The target is macrophage migration inhibitory factor (MIF) from Oscillospiraceae.

Target sequence: MPFLDVRTSCPVSSEQETLLKAELGKAISLIPGKSESSLMAQFTDNCRLWMGGEQDGPIAFVNVMIYGTAAQEACERFQAAVIPLLERELGAKHVYLKFEEVSRWFWN

Starting minibinder: SPSEYAGLSADELKERIERAAEEGDQERIAALARELARQAEGVFALYYASLLRMLLERAARIGSEEERRAFYQRFVREQFLP

Every structure and binding outcome here is a prediction from modeling, not a measurement.

## Step 1: Val43Phe/Tyr47Glu

Applied to the starting design, our first parent, Val43Phe/Tyr47Glu is predicted to strongly disfavor binding. On the binder's third helix, Val43 nestles against target Glu23, Ala27, Ala81 and Leu85, while Tyr47 covers target Leu30, Arg77, Ala80 and Ala81. The variant cannot be placed reliably, perhaps because it forces both extra bulk and a charge onto a largely nonpolar surface. The parent stays.

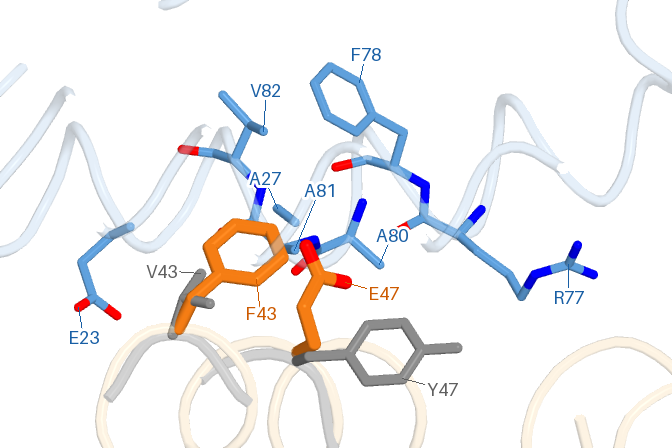
Val43Phe/Tyr47Glu laid onto the parent's pose, with old side chains gray, new ones orange and target residues, including Ala27, Arg77 and Ala81, blue. Here and below, any dashes link polar atoms that lie close in one sampled model; the text follows the consensus of the predictions, so the two can differ.

## Step 2: Glu78Val/Gln79Lys

Variant Glu78Val/Gln79Lys has much lower predicted affinity than the parent. In the binder's C-terminal loop, Val78 removes a negative charge beside target Glu73 but loses a backbone hydrogen bond to target Arg77. Lys79 trades a hydrogen bond to the target's Glu73 backbone for a salt bridge with its Glu76. These reasonable-looking exchanges do not explain so large a drop, and neither is kept.

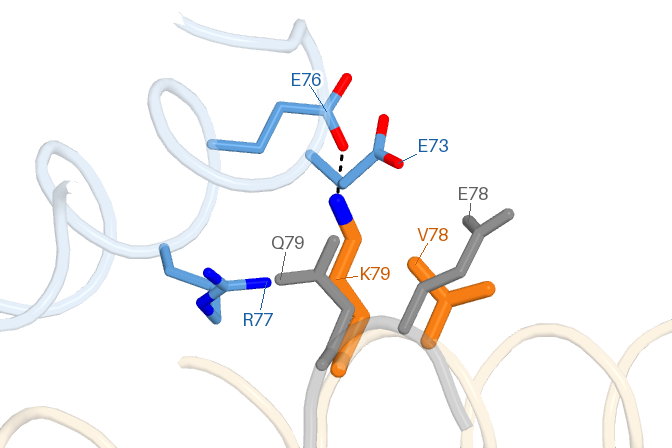
Glu78Val/Gln79Lys beside target Glu73, Glu76 and Arg77.

## Step 3: Phe44Tyr/Leu46Ile

The modeled affinity of Phe44Tyr/Leu46Ile comes out behind the parent's. On helix 3, Tyr44 still lies against target Lys26 and Leu30 and adds a hydrogen bond to the Lys26 backbone. Ile46, like leucine, touches target Pro84, Leu85 and Arg88. The contacts reveal no cause, though a beta-branched isoleucine may suit the helix less well. The parent is retained.

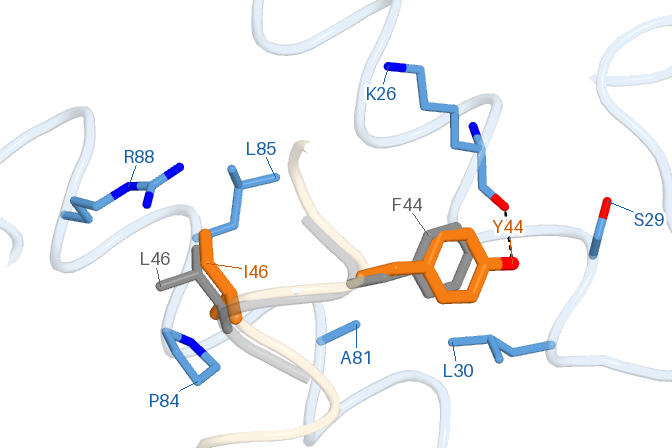
Phe44Tyr/Leu46Ile with target Lys26, Leu30, Pro84, Leu85 and Arg88.

## Step 4: Met54Phe/Gln79Arg

Introducing Met54Phe/Gln79Arg is expected to disfavor binding sharply. In the parent, Met54 on helix 3 only grazes target Glu76, Gln79 and Ala80, and the binder's own Gln79 bonds to the target's Glu73 backbone. No dependable bound arrangement emerges for the variant, so neither mutation can be singled out. Both are dropped.

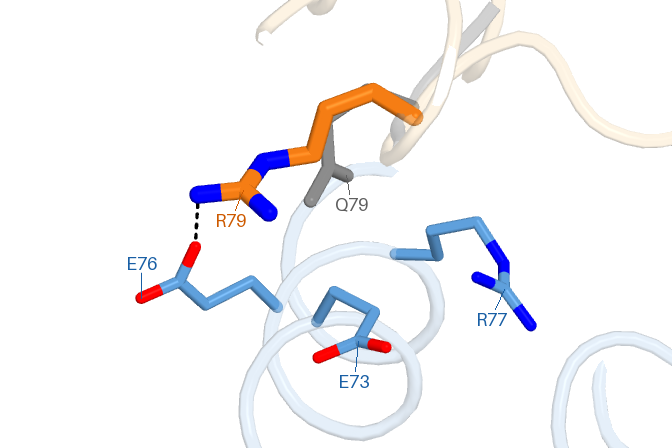
Gln79Arg near target Glu73, Glu76 and Arg77.

## Step 5: Ser50Ala/Arg58Glu

For Ser50Ala/Arg58Glu, computed affinity is far below the parent's. On helix 3, Ala50 still touches target Ala80 but lacks the hydroxyl that bonded to its backbone. Glu58 loses the salt bridge to target Glu76, and binder Gln79 shifts its hydrogen bond from target Glu73 to Glu76. Reversing the charge opposite an acidic patch is a plausible cost. The parent stands.

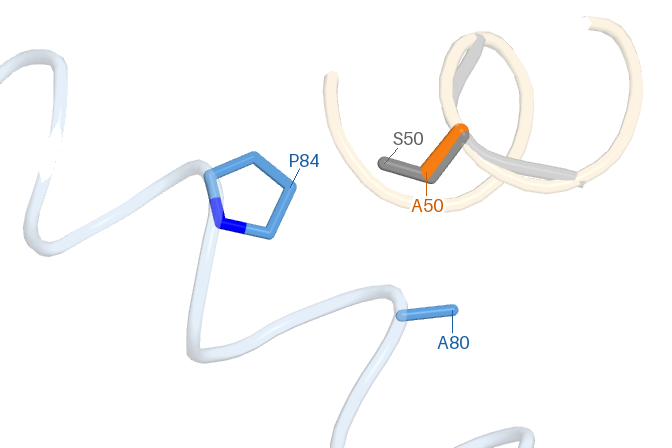
Ser50Ala with target Ala80 and Pro84.

## Step 6: Phe44Trp/Leu51Phe

Set against the parent, Phe44Trp/Leu51Phe falls behind in predicted affinity. Trp44 keeps target Lys26 and Leu30 as partners, and Phe51 on the same helix reaches target Arg77 and Ala80, where leucine only brushed Ala80. However, binder Val43 loses target Leu85, binder Tyr47 loses target Ala80, and binder Gln79 again switches partners. The larger rings may unseat their neighbors, and they are discarded.

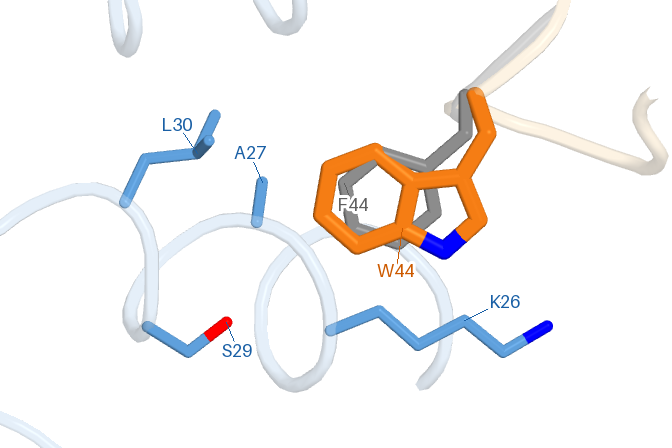
Phe44Trp with target Lys26, Ala27, Ser29 and Leu30.

## Step 7: Tyr47Met/Gln79Asn

Applied to the parent, Tyr47Met/Gln79Asn is predicted to favor binding. Met47 meets the same four target residues as tyrosine, and binder Leu51 now settles onto target Ala80. Asn79 hardly reaches the target, binder Ser50 and Glu78 lose their hydrogen bonds to it, and binder Leu46 leaves target Arg88. Flexible methionine may fit well enough to outweigh these losses, although its effect is not isolated. This variant becomes the parent.

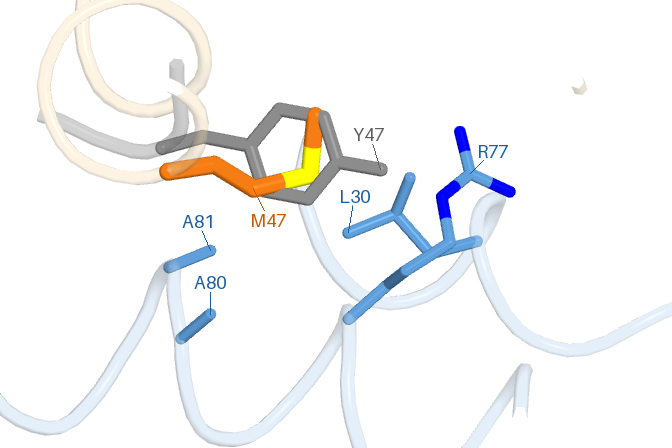
Tyr47Met among target Leu30, Arg77, Ala80 and Ala81.

## Step 8: Arg58Gln/Glu78Asp

Variant Arg58Gln/Glu78Asp has a modeled affinity similar to the parent's. Gln58 gives up the salt bridge with target Glu76, Asp78 keeps a negative charge beside target Glu73, and binder Pro82 gains a backbone hydrogen bond to target Arg77. The bridge may be dispensable, or its loss may be offset. The parent is unchanged.

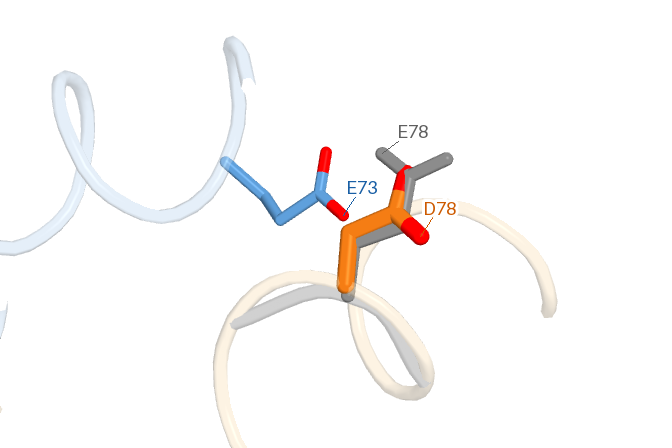
Glu78Asp beside target Glu73.

## Step 9: Glu78Gly/Asn79Arg

The predicted affinity of Glu78Gly/Asn79Arg comes out ahead of the parent's. Gly78 makes little contact but removes the acid beside target Glu73. Where asparagine scarcely engaged, Arg79 lies against target Glu73, forms a salt bridge with Glu76 and makes a backbone hydrogen bond to Arg77. The loop's charge now appears to complement this acidic patch. Arg79 also featured in step 4, so its value probably depends on the accompanying residues. Both mutations are carried forward.

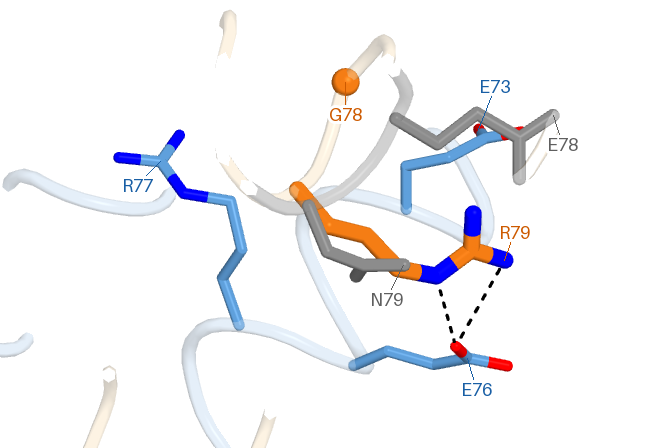
Glu78Gly/Asn79Arg with target Glu73, Glu76 and Arg77.

## Step 10: Met47Asn/Arg79Glu

In the new parent, Met47Asn/Arg79Glu heavily disfavors predicted binding. The variant finds no convincing position on the target. Short, polar Asn47 probably cannot replace methionine against target Leu30 and Ala81, while Glu79 would face the acidic target Glu76 that arginine paired with. Neither is adopted.

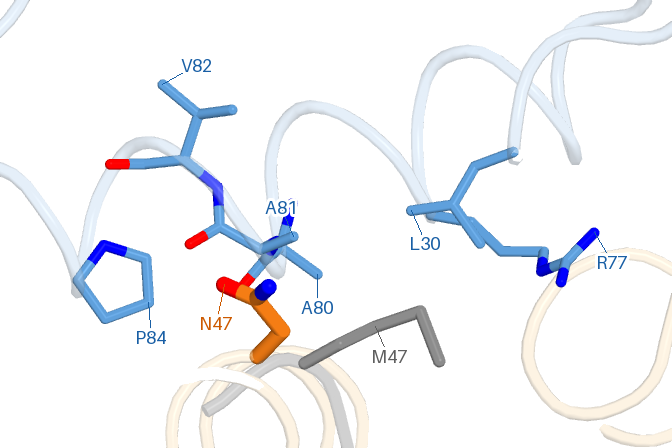
Met47Asn laid onto the parent's pose, near target Leu30, Arg77, Ala80 and Ala81.

## Step 11: Met47Tyr/Arg79Gln

With Met47Tyr/Arg79Gln, expected affinity is much lower than the parent's. Both positions revert to their starting residues. Tyr47 keeps methionine's partners, but Gln79 loses the salt bridge and only skims the target. Binder Leu46 and Ser50 recover their original contacts, while binder Val43, Leu51 and Met54 lose target Ala27, Ala80 and Glu76, respectively. A differently seated helix and a looser loop could both contribute. The parent stays.

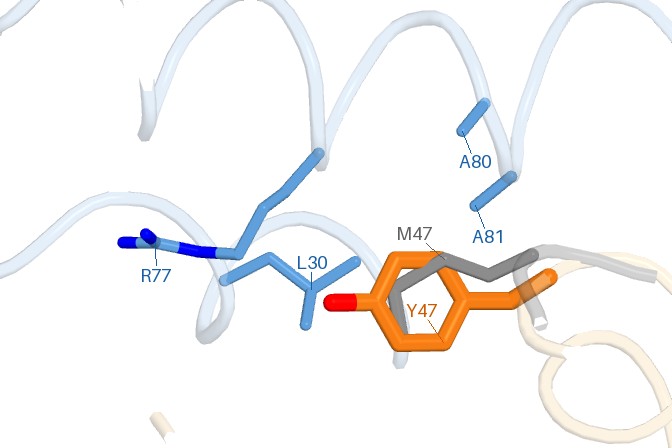
Met47Tyr among target Leu30, Arg77, Ala80 and Ala81.

## Step 12: Leu46Ala/Gly78Glu

The computed affinity of Leu46Ala/Gly78Glu trails the parent's. Ala46 reaches target Pro84 but no longer Leu85, and binder Val43 loses packing against target Glu23 and Leu85. Glu78 returns an acid beside target Glu73. Thinner packing and repulsion likely outweigh a new backbone hydrogen bond from binder Pro82 to target Arg77. The pair is set aside.

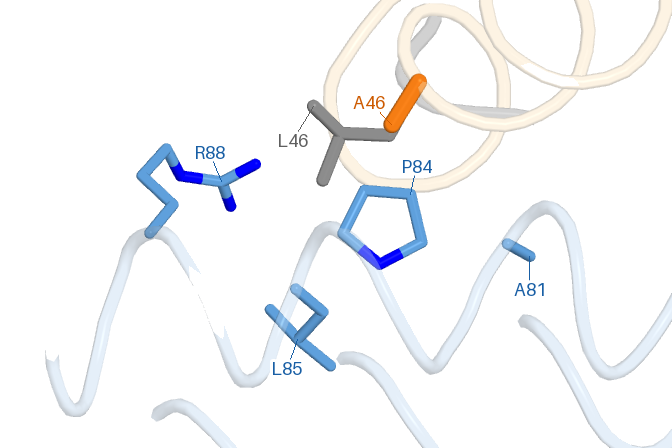
Leu46Ala with target Ala81, Pro84, Leu85 and Arg88.

## Step 13: Met47Leu/Leu51Glu

Applied to the parent, Met47Leu/Leu51Glu is predicted to greatly disfavor binding. Leu47 retains methionine's partners, Glu51 swaps packing against target Ala80 for a salt bridge with target Arg77, and binder Ser50 regains its hydrogen bond. Meanwhile, binder Met54 and Arg79 lose packing against target Glu76 and Glu73, respectively. A carboxylate near nonpolar surface may cost more than its bridge returns, or branched leucine may fit less well. The parent is kept.

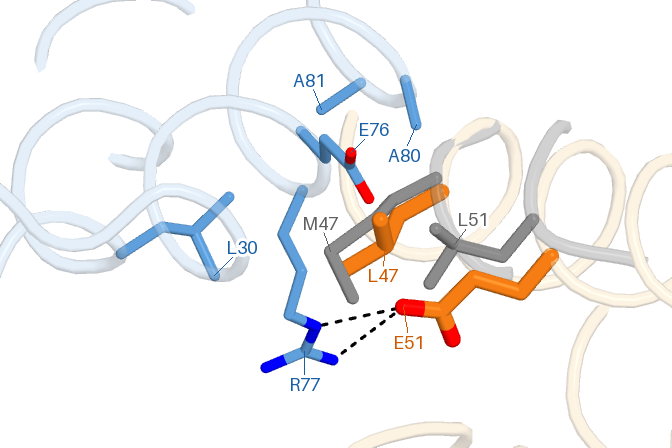
Met47Leu/Leu51Glu with target Leu30, Glu76, Arg77 and Ala80.

## Step 14: Val43Phe/Leu46Phe

Variant Val43Phe/Leu46Phe has far lower modeled affinity than the parent. As in step 1, a design bearing Phe43 has no trustworthy placement. The space valine fills by target Ala27 and Ala81 may be too tight for a ring, though Phe46 could also crowd target Pro84 and Leu85. Both are rejected.

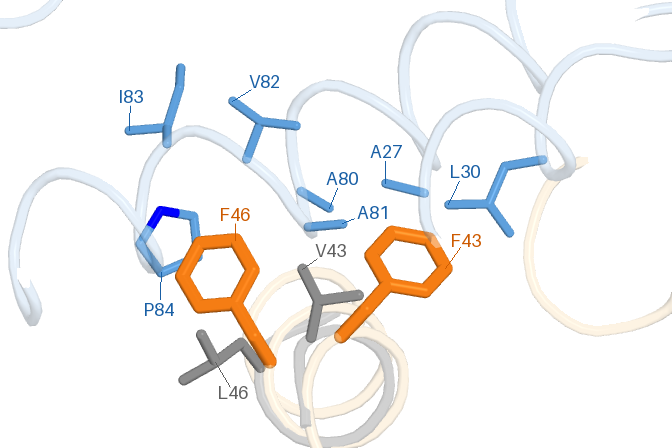
Val43Phe/Leu46Phe laid onto the parent's pose, near target Ala27, Leu30, Ala81 and Pro84.

## Step 15: Leu51Ala/Arg58Phe

Set against the parent, Leu51Ala/Arg58Phe comes out far behind in predicted affinity. Its bound geometry is uncertain, but Ala51 presumably gives up packing against target Ala80, and Phe58 cannot form a salt bridge with target Glu76. Since step 8 tolerated losing that bridge, lost packing or the new ring seems the likelier cause. The parent remains.

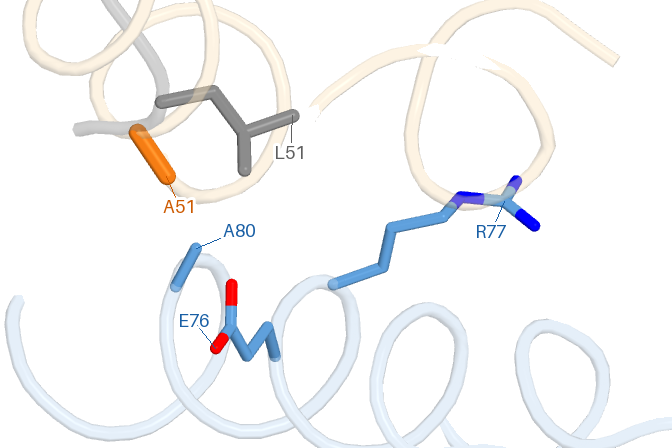
Leu51Ala laid onto the parent's pose, near target Glu76, Arg77 and Ala80.

## Step 16: Leu46Met/Arg79Gln

Introducing Leu46Met/Arg79Gln is expected to disfavor binding. Met46 keeps target Pro84 and Leu85 and adds Arg88. Gln79 still touches target Glu73, but replaces the Glu76 salt bridge with a hydrogen bond and loses the backbone bond to target Arg77. The extra packing apparently cannot make up for the arginine, and the parent is retained.

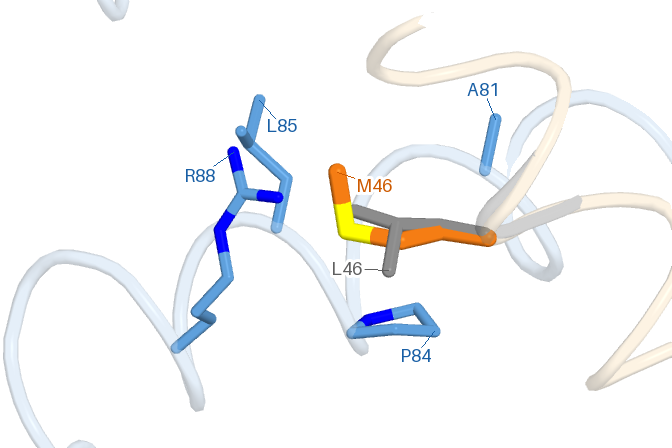
Leu46Met with target Ala81, Pro84, Leu85 and Arg88.

## What the target wants

The best design carries Tyr47Met/Glu78Gly/Gln79Arg, accumulated in steps 7 and 9, and is predicted to bind far better than the start, with a confidently modeled interface.

Final sequence: SPSEYAGLSADELKERIERAAEEGDQERIAALARELARQAEGVFALMYASLLRMLLERAARIGSEEERRAFYQRFVRGRFLP

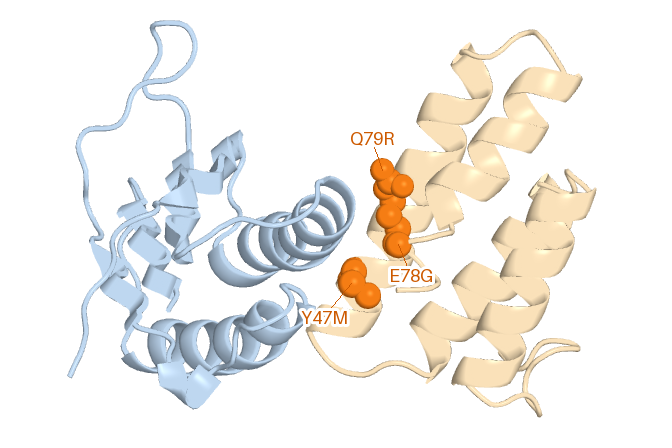
The final complex, with the target pale blue, the binder pale orange and the side chains that differ from the start as orange spheres.

Because mutations came in pairs, preferences at single positions are inferences. On binder helix 3, the predictions favor nonpolar side chains of closely matched size: compact Val43 against target Ala27 and Ala81, Phe44 over target Lys26 and Leu30, Leu46 against target Pro84 and Leu85, flexible Met47 between target Leu30 and Ala80, and Leu51 on target Ala80.

Opposite target Glu73 and Glu76, they favor a positive binder surface, with arginine at 79 beside a small, uncharged glycine at 78. Binder Arg58 supplies another salt bridge, though glutamine appears tolerable there. They argue against larger rings at binder position 44, aromatics at 43, 46 and 51, trimming 46 or 51 to alanine, and acids at 47, 51, 58 or 79. A new salt bridge or hydrogen bond alone does not ensure better predicted binding.